# Substitutions in a nanobody modelled against a CheX-like protein

The target is a chemotaxis phosphatase CheX-like domain-containing protein from Opitutae.

Target sequence, possibly a single domain of the protein: MDNADNPDSGLFAASVGFAGELNGVCYLFISDQFAYYISNRIIDTPIDKPDIDSVRDVCGELANMFAGTFKNALADMGLPSTLTIPTVIQGKRMAISTASTSLQTRYAFEVDSHSIYADLLLAEN

Starting nanobody, numbered sequentially and not by an antibody scheme: QVQLVESGGALVQPGGSLRLSCAASGFTISGTIMRWYRQAPGKEREWVAGMIVGTSITSYEDSVKGRFTISRDDARNTVYLQMNSLKPEDTAVYYCNVFYPPEYWGQGTQVTVSS

Predicted structure:
């Protein structure tokens, strides 16, 4: 995954694992541009640029919200799970390498005219 | 645009069978969570059955286990609910649901089990 808004700039990858009746990982990919944009929208005080730690925290919370909706969907059908603490990394080009048996799917949605991608990887037994 | 269209609801006698269909468009069902819910008059909507499409994982609400079967046809991008040994308490509007953030719902199909 690269930064679709600006291929020469970085992006954040936020991940949350889940474990229970089935195991998996959710990845949320967020361009640098959008990460700073949404962080400014969340922060109550006006600032020119949020610090990197604040941006990482916001990315982690977004990943938690996405994973939480997936967790709730599974729990509704009797498949409860536990979420891990988010892991957030930053880079220019990132690829997720998985074992060949993983089921992988991508969800796409839009926030304030930005496309956001979330990958769900499931471990099959 | 994501869309779910249910069909197959009918009036049927107790002990009868029906198969509901949920045709999906605007996305591929593989890798999604597809679910059936139902809502009887004056009651809250309840989950009935679900599957993680692309895996062997299916799950059922206790009162329908052994009577209802969820299945799919990937070529038709469609999920089914086979309902056997129907009882009057199965009377409800049945809704198809997909977890494909956000969640999407169909409009529902009426199932009536009556003498």
């Amino acid at each position: 995954m690269d930064n679709a808004d600006n291929p020469d700039s970085g992006l954040f990858a936020a991940s949350v694992g889940f474990a229970g009746e089935l195991n998996g990982v959710c990845y949320l990919f967020i361009s640098d541009q959008f990460a700073y944009y949404i962080s400014n929208r969340i922060i109550d005080t006006p600032i020119d640029k949020p610090d990197i730690d604040s941006v990482r925290d916001v990315c982690g919370e977004l990943a938690n919200m996405f994973a939480g909706t997936f967790k709730n969907a599974l729990a509704d059908m009797g498949l409860p799970s536990t979420l891990t603490i988010p892991t957030v990394i930053q880079g220019k080009r990132m690829a997720i390498s998985t074992a060949s048996t993983s089921l992988q799917t991508r969800y796409a949605f839009e926030v304030d005219s930005h496309s956001i991608y979330a990958d769900l990887l499931l471990a099959e037994n | 645009q994501v869309q779910l269209v249910e069909s197959g609801g009918a009036l049927v006698q107790p002990g009868g069978s029906l198969r509901l269909s949920c045709a999906a468009s605007g996305f591929t069902i593989s890798g999604t969570i597809m679910r059936w819910y139902r809502q009887a008059p004056g009651k809250e909507r309840e989950w009935v059955a679900g599957m993680i499409v692309g895996t062997s994982i299916t799950s059922y609400e206790d009162s329908v286990k052994g009577r209802f079967t969820i299945s799919r046809d990937d070529a038709r991008n469609t999920v089914y609910l086979q309902m056997n040994s129907l009882k009057p308490e199965d009377t409800a509007v049945y809704y198809c649901n997909v977890f494909y953030p956000p969640e999407y719902w169909g409009q529902g199909t009426q199932v009536t089990v009556s003498s």

All structures and outcomes here come from computational prediction, not from measurement.

## Trial 1: S59I

S59I, in CDR2, comes out behind the starting design in the prediction. The binder's Ser59 lies against the target's helical Met77 and forms a hydrogen bond to its backbone. With isoleucine, the complex can no longer be modelled with confidence. A hydrophobic group might seem a natural partner for methionine, but this one adds branched bulk and removes the hydroxyl, and either change could be responsible. Ser59 stays.

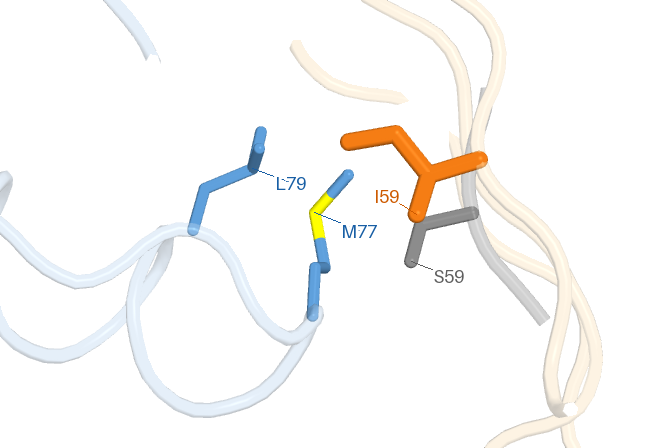
S59I beside the target's Met77 and Leu79, with the old side chain in gray, the new one in orange and target residues in blue. These views use one predicted model apiece and draw its polar contacts as dashes; some don't hold up in repeat predictions, and the text doesn't count them.

## Trial 2: T55S

With T55S, also in CDR2, predicted affinity is higher. The binder's Thr55 only grazes Leu103 and Glu124 in the target's strands, and serine keeps just the faint contact with Glu124. The substitution removes a methyl group while retaining the hydroxyl, which may let the loop settle more easily, although the contacts show no clear cause. This variant becomes the current lead.

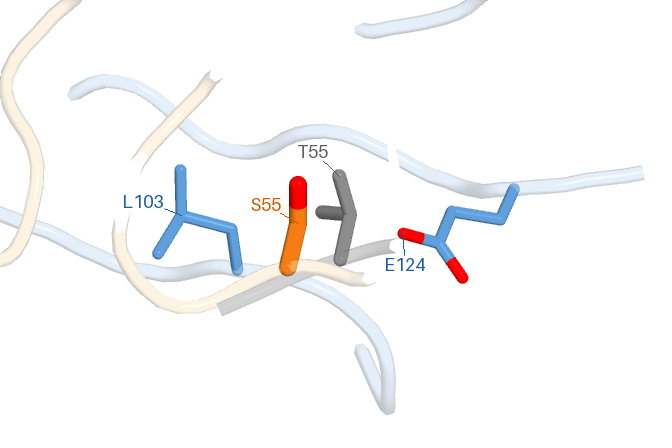
T55S with the target's Leu103 and Glu124.

## Trial 3: S59R

S59R is expected to hurt binding. Arginine replaces the small serine that hydrogen-bonds to the backbone of the target's Met77, and the variant has no reliable predicted arrangement on the target. In this version of the binder, a long charged side chain apparently fails to make up for the serine contact. The current lead is unchanged.

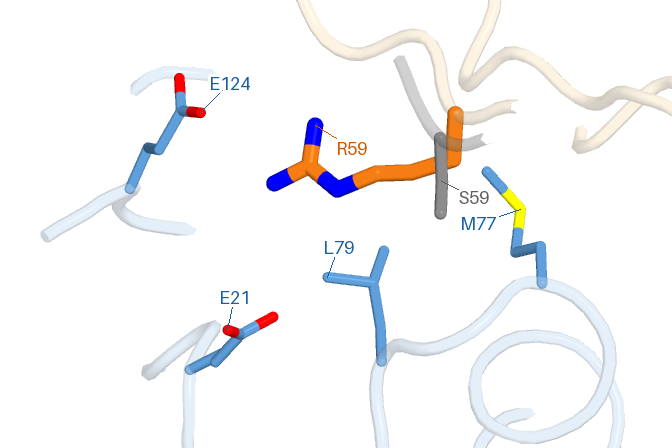
S59R with the target's Glu21, Met77, Leu79 and Glu124.

## Trial 4: S59L and Y100L

Together, S59L and Y100L fall far behind the current lead in the prediction. The first removes the CDR2 hydroxyl that bonds to the backbone of the target's Met77. The second removes a CDR3 aromatic ring that lightly touches the target's Tyr107. Neither leucine can be placed with confidence. The result at position 59 echoes that of isoleucine, but the loss cannot be divided between the two substitutions, and both are dropped.

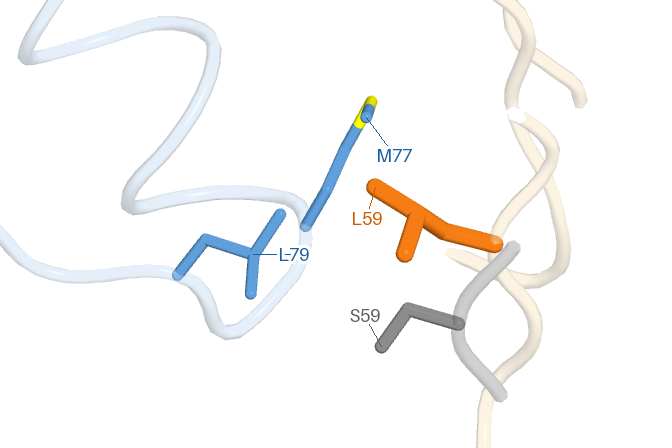
S59L near the target's Met77 and Leu79.

## Trial 5: G54K and Y100E

Predicted affinity is much lower with G54K and Y100E. In the current lead, Gly54 of CDR2 brushes the target's Ser102 and Leu103, while Tyr100 brushes the target's Tyr107. The variant puts a charge at both positions, and its placement becomes uncertain. Lysine may restrict a loop that relies on glycine's flexibility, or glutamate may be a poor replacement for a ring beside an aromatic neighbour. The trial does not separate these possibilities, and neither substitution is kept.

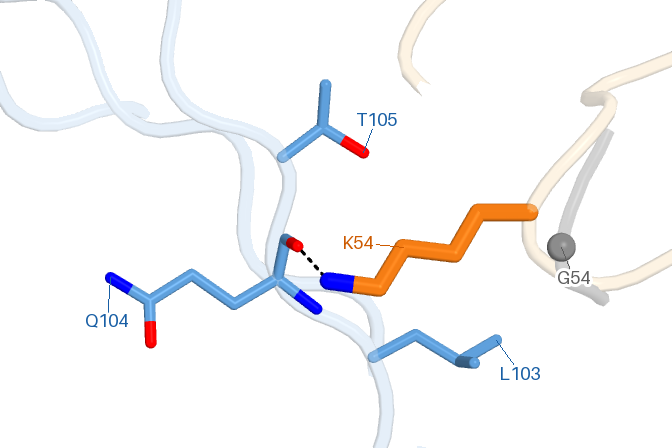
G54K with the target's Leu103, Gln104 and Thr105.

## Trial 6: I57H

The CDR2 substitution I57H is expected to hurt considerably. The binder's Ile57 rests on Leu22 in a target strand, pairing two aliphatic side chains. Histidine gives no dependable model of the complex. Its flat, polar ring probably suits this spot less well, since burying ring nitrogens without hydrogen-bond partners is costly. Ile57 remains.

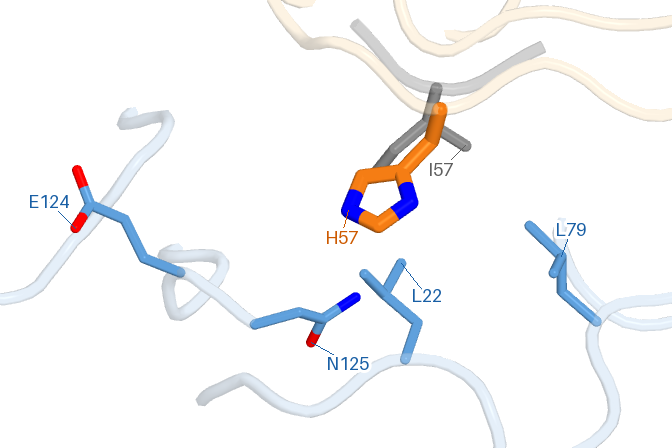
I57H among the target's Leu22, Leu79, Glu124 and Asn125.

## Trial 7: S30A

S30A leaves predicted affinity about where it was. Ser30, in CDR1, makes only marginal contact with the target's Thr105, and alanine has no consistent contact with the target at all. The hydroxyl therefore seems to contribute little, as is common at the rim of an interface. The current lead keeps its serine.

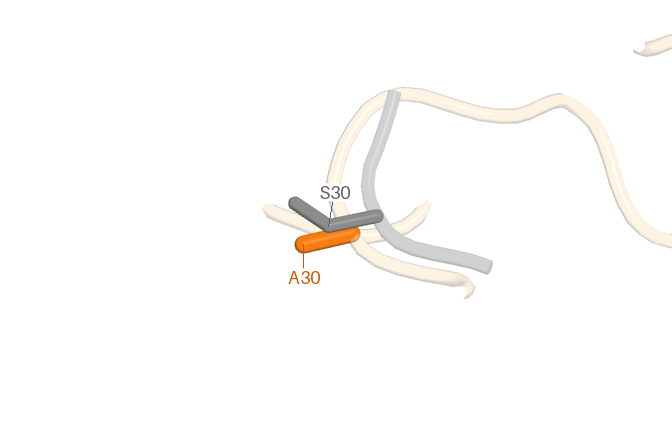
S30A, with no target residue near enough to be drawn.

## Trial 8: F99L

The prediction puts F99L roughly level with the current lead. Phe99 of CDR3 covers Thr69, Phe70 and Ala73 on the target's helix, whereas the smaller leucine reaches Thr69 and Phe70 but not Ala73. The binder's Arg35 also loses its hydrogen bond to the Ala73 backbone. In exchange, the binder's Pro101 meets the target's Phe70, and the backbone of the binder's Gly31 bonds to the target's Thr105.

These shifts may offset one another, suggesting that the helix accepts either an aromatic or an aliphatic partner here. Phe99 is retained.

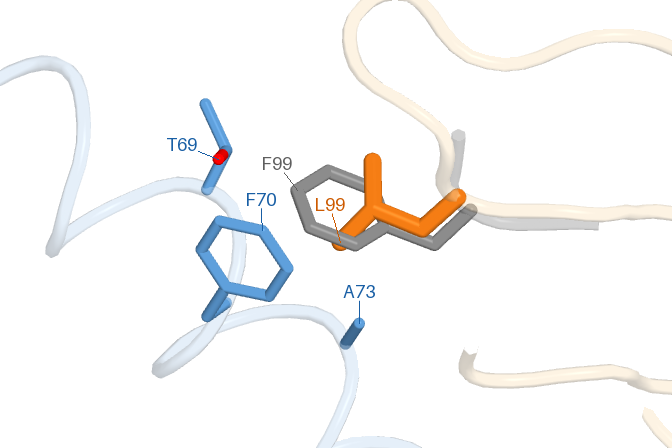
F99L against the target's Thr69, Phe70 and Ala73.

## Trial 9: I33V and G50V

Combining I33V with G50V lowers predicted affinity sharply. Ile33 of CDR1 sits against the target's helical Phe70 and Leu74, and Gly50 of CDR2 just reaches the target's Met77. The variant yields no trustworthy complex. Valine shortens a hydrophobic contact at position 33 and adds bulk at position 50, so it could leave a gap at one site or crowd the other. Neither effect is isolated, and the pair is set aside.

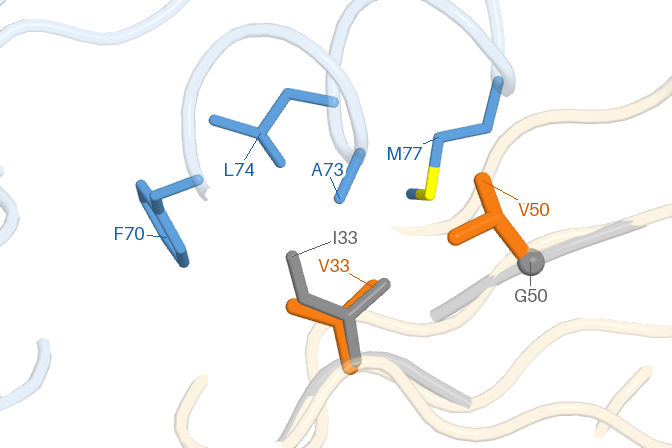
I33V and G50V, laid onto the earlier design's pose, with the target's Phe70, Ala73, Leu74 and Met77.

## Trial 10: T32R

T32R, in CDR1, comes out ahead in the prediction. Threonine scarcely reaches the target's Tyr107, while arginine lies against it. The backbone of the binder's neighbouring Gly31 also gains a hydrogen bond to the target's Thr105.

Arginine offers more than a charge: its long carbon chain and flat guanidinium group can both pack against an aromatic ring. That extra reach plausibly seats CDR1 better along the target's strand. The current lead now carries T55S and T32R.

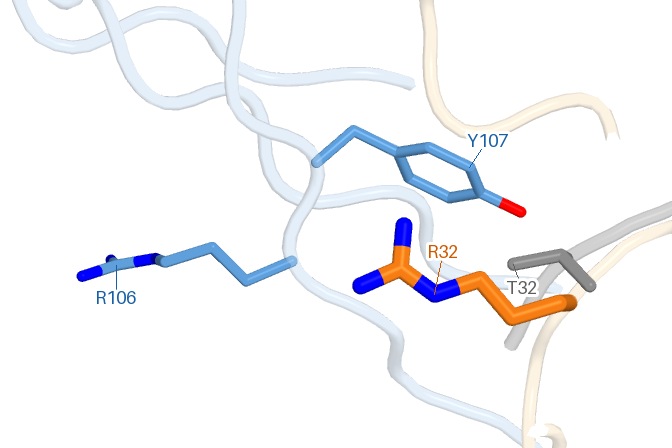
T32R beside the target's Arg106 and Tyr107.

## Trial 11: G50P

G50P ends up far behind in the prediction. The binder's Gly50 has only a glancing contact with the target's Met77, yet replacing it with proline leaves the docking uncertain. Proline restricts backbone geometry, lacks an amide hydrogen and takes up room that glycine leaves free. The cause may thus be a distorted CDR2 or crowding near the methionine. Gly50 stays.

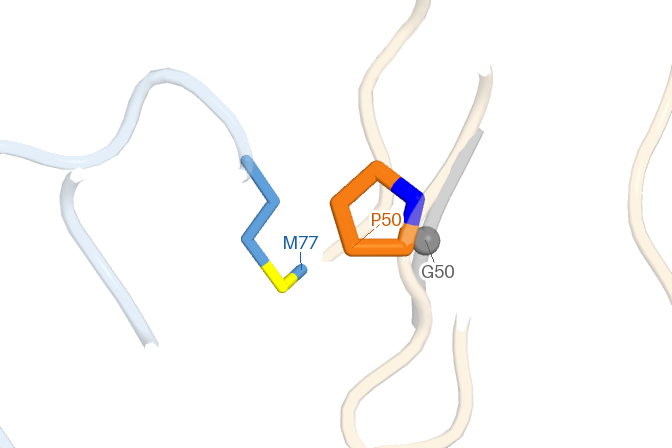
G50P, laid onto the earlier design's pose, near the target's Met77.

## Trial 12: R32D

Predicted affinity drops steeply with R32D. The binder gives up the arginine lying against the target's Tyr107, and no convincing complex emerges. Aspartate is short and negatively charged, with little nonpolar surface to offer a ring. Taken with the result for threonine, this suggests that position 32 benefits from length and packing surface, though the reversal of charge may also matter. Arg32 is kept.

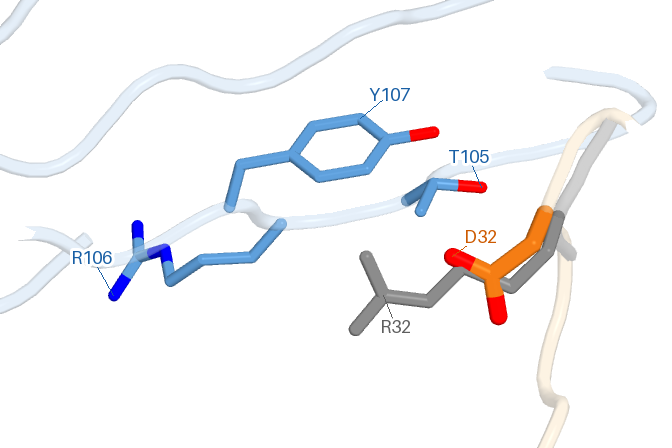
R32D with the target's Thr105, Arg106 and Tyr107.

## Trial 13: I33W and R35M

The CDR1 pair I33W and R35M is expected to weaken binding greatly. In the current lead, Ile33 contacts the target's Leu74, while Arg35 leans on the target's Met77 and hydrogen-bonds to the backbone of its Ala73. The variant cannot be positioned reliably. Tryptophan may be too large for the space beside the helix, and methionine cannot donate arginine's hydrogen bond. Either or both could explain the result, and neither is carried forward.

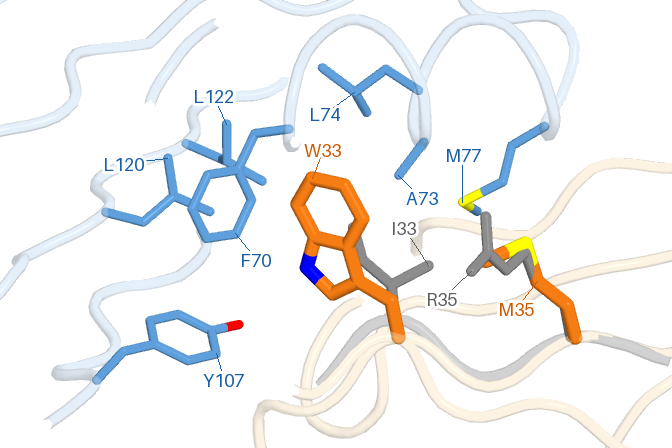
I33W and R35M with the target's Phe70, Ala73, Leu74, Met77, Tyr107, Leu120 and Leu122.

## Trial 14: G31I

With G31I, predicted affinity is lower. The binder's Gly31 uses its backbone to hydrogen-bond to the target's Thr105. Isoleucine packs against the same residue, but the hydrogen bond is gone. Glycine probably lets the CDR1 backbone approach the strand at a distance and angle that a branched side chain prevents, and the new packing seems insufficient compensation. The current lead retains Gly31.

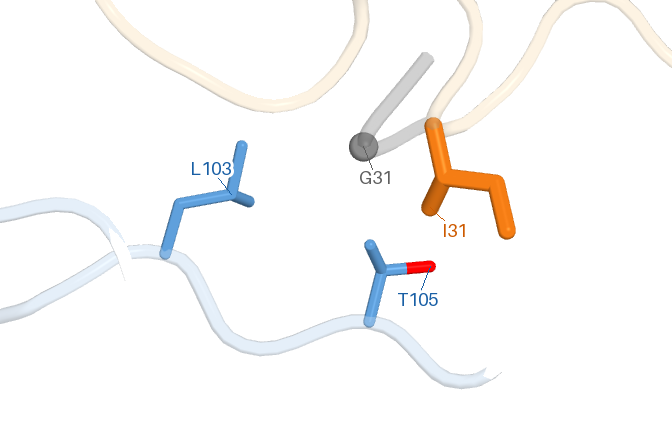
G31I next to the target's Leu103 and Thr105.

## Trial 15: S59Q

S59Q trails the current lead by a wide margin in the prediction. The binder's Ser59 still bonds to the backbone of the target's Met77, whereas glutamine produces no well-defined complex. Glutamine can also donate hydrogen bonds, but its polar group sits farther from the main chain. Polarity alone is apparently not enough to replace serine at this position, and the substitution is dropped.

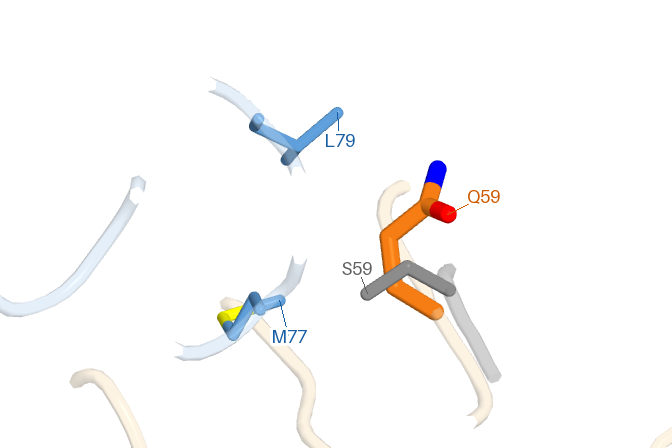
S59Q near the target's Met77 and Leu79.

## Trial 16: S59R and P101I

Made together, S59R and P101I are expected to help. In CDR2, Arg59 gives up serine's hydrogen bond to the target's Met77 backbone, but forms a salt bridge with the target's Glu21 and packs along Met77 and Leu79. This suits arginine, whose chain can cross nonpolar surface while its tip reaches an acid. In CDR3, Pro101 touches the target's Phe66 and Tyr107, while Ile101 lies on the helix at Phe66 and Thr69.

Other contacts shift too. The binder's Arg32 now packs against the target's Thr105 and bonds to the Arg106 backbone, and the binder's Ser56 bonds to the target's Glu124. The binder's Glu103 is no longer close to the like charge of the target's Asp76. Against these gains, the binder's Arg35 loses its bond to the target's Ala73 backbone, and the binder's Ile52 leaves the target's Leu122.

S59R alone came out behind in trial 3, before T32R was present, so its value appears to depend on the rest of the binder. P101I is not tested separately, and neither substitution can take sole credit. Both join the current lead.

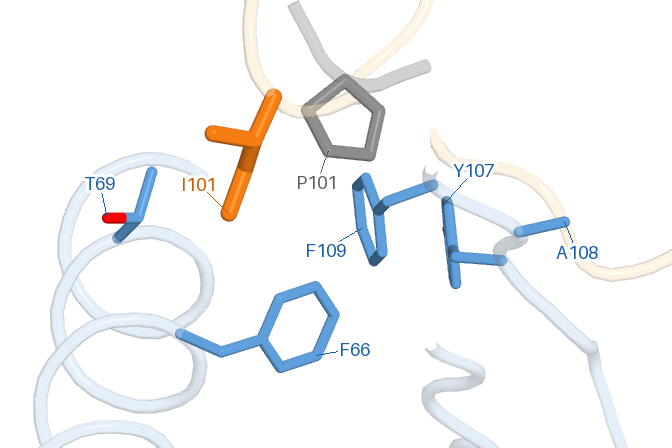
P101I with the target's Phe66, Thr69, Tyr107, Ala108 and Phe109.

## Trial 17: R59Q

R59Q brings a large fall in predicted affinity. The binder loses the arginine that pairs with the target's Glu21 and runs along Met77 and Leu79, and the modelled complex becomes unreliable. Glutamine is shorter and neutral, so it cannot make the salt bridge. Having fared poorly against both serine and arginine, it may be too long for the close backbone bond yet unable to supply the more distant ionic one. Arg59 remains.

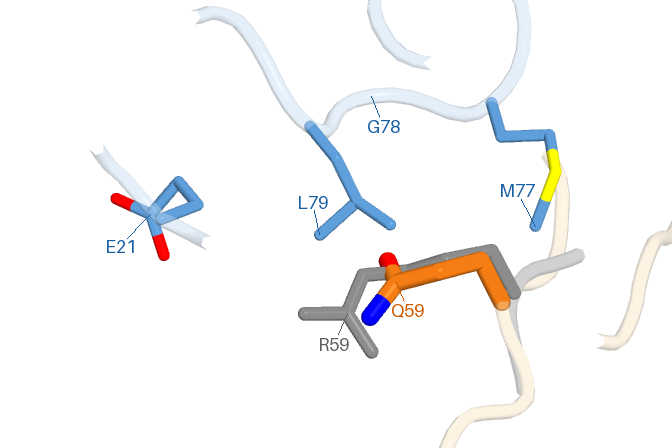
R59Q with the target's Glu21, Met77, Gly78 and Leu79.

## Trial 18: Y100I

Y100I, in CDR3, comes out far behind in the prediction. In the current lead, Tyr100 has a substantial role, packing with the target's Tyr107 and Phe109 and hydrogen-bonding to the backbone of Ala108 between them. Isoleucine only skims Tyr107, and the binder's Ile101 loses contact with the target's Thr69.

Elsewhere, the binder's Arg35 regains its bond to the target's Ala73 backbone and a salt bridge with Asp76, and the binder's Ile52 returns to the target's Leu122. These contacts do not rescue the variant. Tyrosine's combination of a broad ring and a hydroxyl appears especially suited to this strand, and Tyr100 stays.

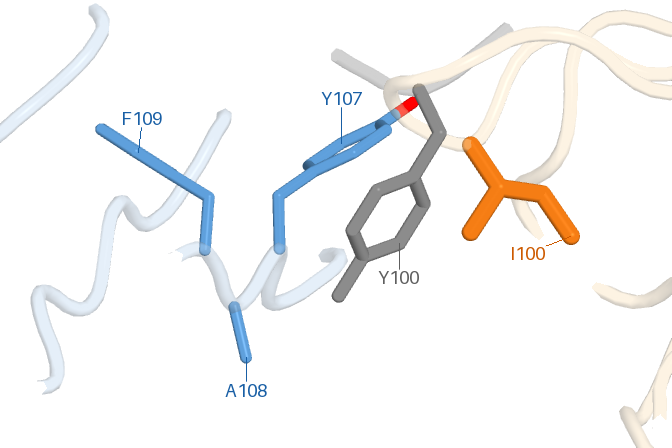
Y100I beside the target's Tyr107, Ala108 and Phe109.

## Trial 19: I33L

Predicted affinity rises with I33L in CDR1. Isoleucine contacts the target's Phe70 and Leu74, while leucine keeps Phe70 and exchanges Leu74 for Ala73 and Met77. The two side chains have the same size and similar hydrophobicity, but leucine branches one carbon farther from the backbone. The gain therefore seems to come from shape, with leucine fitting better along this face of the helix. The variant becomes the current lead.

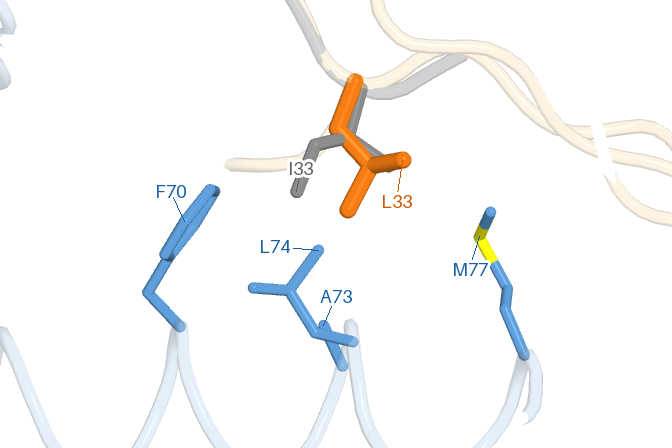
I33L against the target's Phe70, Ala73, Leu74 and Met77.

## The final design

The best design overall carries T32R, I33L, T55S, S59R and P101I. It comes out far ahead of the starting nanobody in the prediction, and its interface is modelled with confidence.

Final sequence: QVQLVESGGALVQPGGSLRLSCAASGFTISGRLMRWYRQAPGKEREWVAGMIVGSSITRYEDSVKGRFTISRDDARNTVYLQMNSLKPEDTAVYYCNVFYIPEYWGQGTQVTVSS

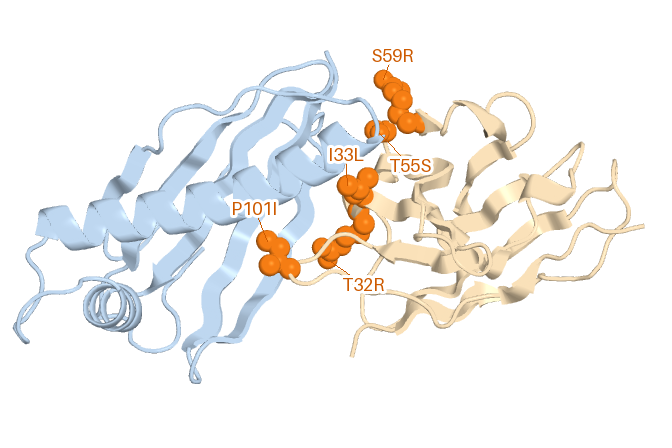
The whole final complex, with the target in pale blue, the binder in pale orange and the side chains that differ from the start as orange spheres.

## What the predictions favor against this target

Along the target's helix, from Phe66 to Met77, the predictions favor well-fitted nonpolar side chains. The binder's Leu33, Phe99 and Ile101 cover this face, while Arg35 and the framework residue Trp47 rest on the target's Met77. Leucine is preferred to isoleucine at position 33 and does about as well as phenylalanine at position 99.

The target's strand from Thr105 to Phe109 favors packing combined with hydrogen bonds involving the backbone. On the binder, that means glycine at position 31, a long arginine at 32 and tyrosine at 100.

The target's acidic Glu21 and Glu124 are met by CDR2. The binder's Ser55 and Ile57 lie against Glu124, and Ser56 hydrogen-bonds to it. The binder's Arg59 reaches Glu21 across Met77 and Leu79, although its advantage over serine appears only in a design that also has Arg32 and Ile101.

The predictions argue against isoleucine at binder positions 31, 59 and 100, aspartate at 32, proline at 50, histidine at 57 and glutamine at 59. The other poorly ranked substitutions come in pairs, so they warn only against those combinations. Overall, the modelled interface favors side chains whose shape and reach match the target surface while preserving its hydrogen bonds to the strand.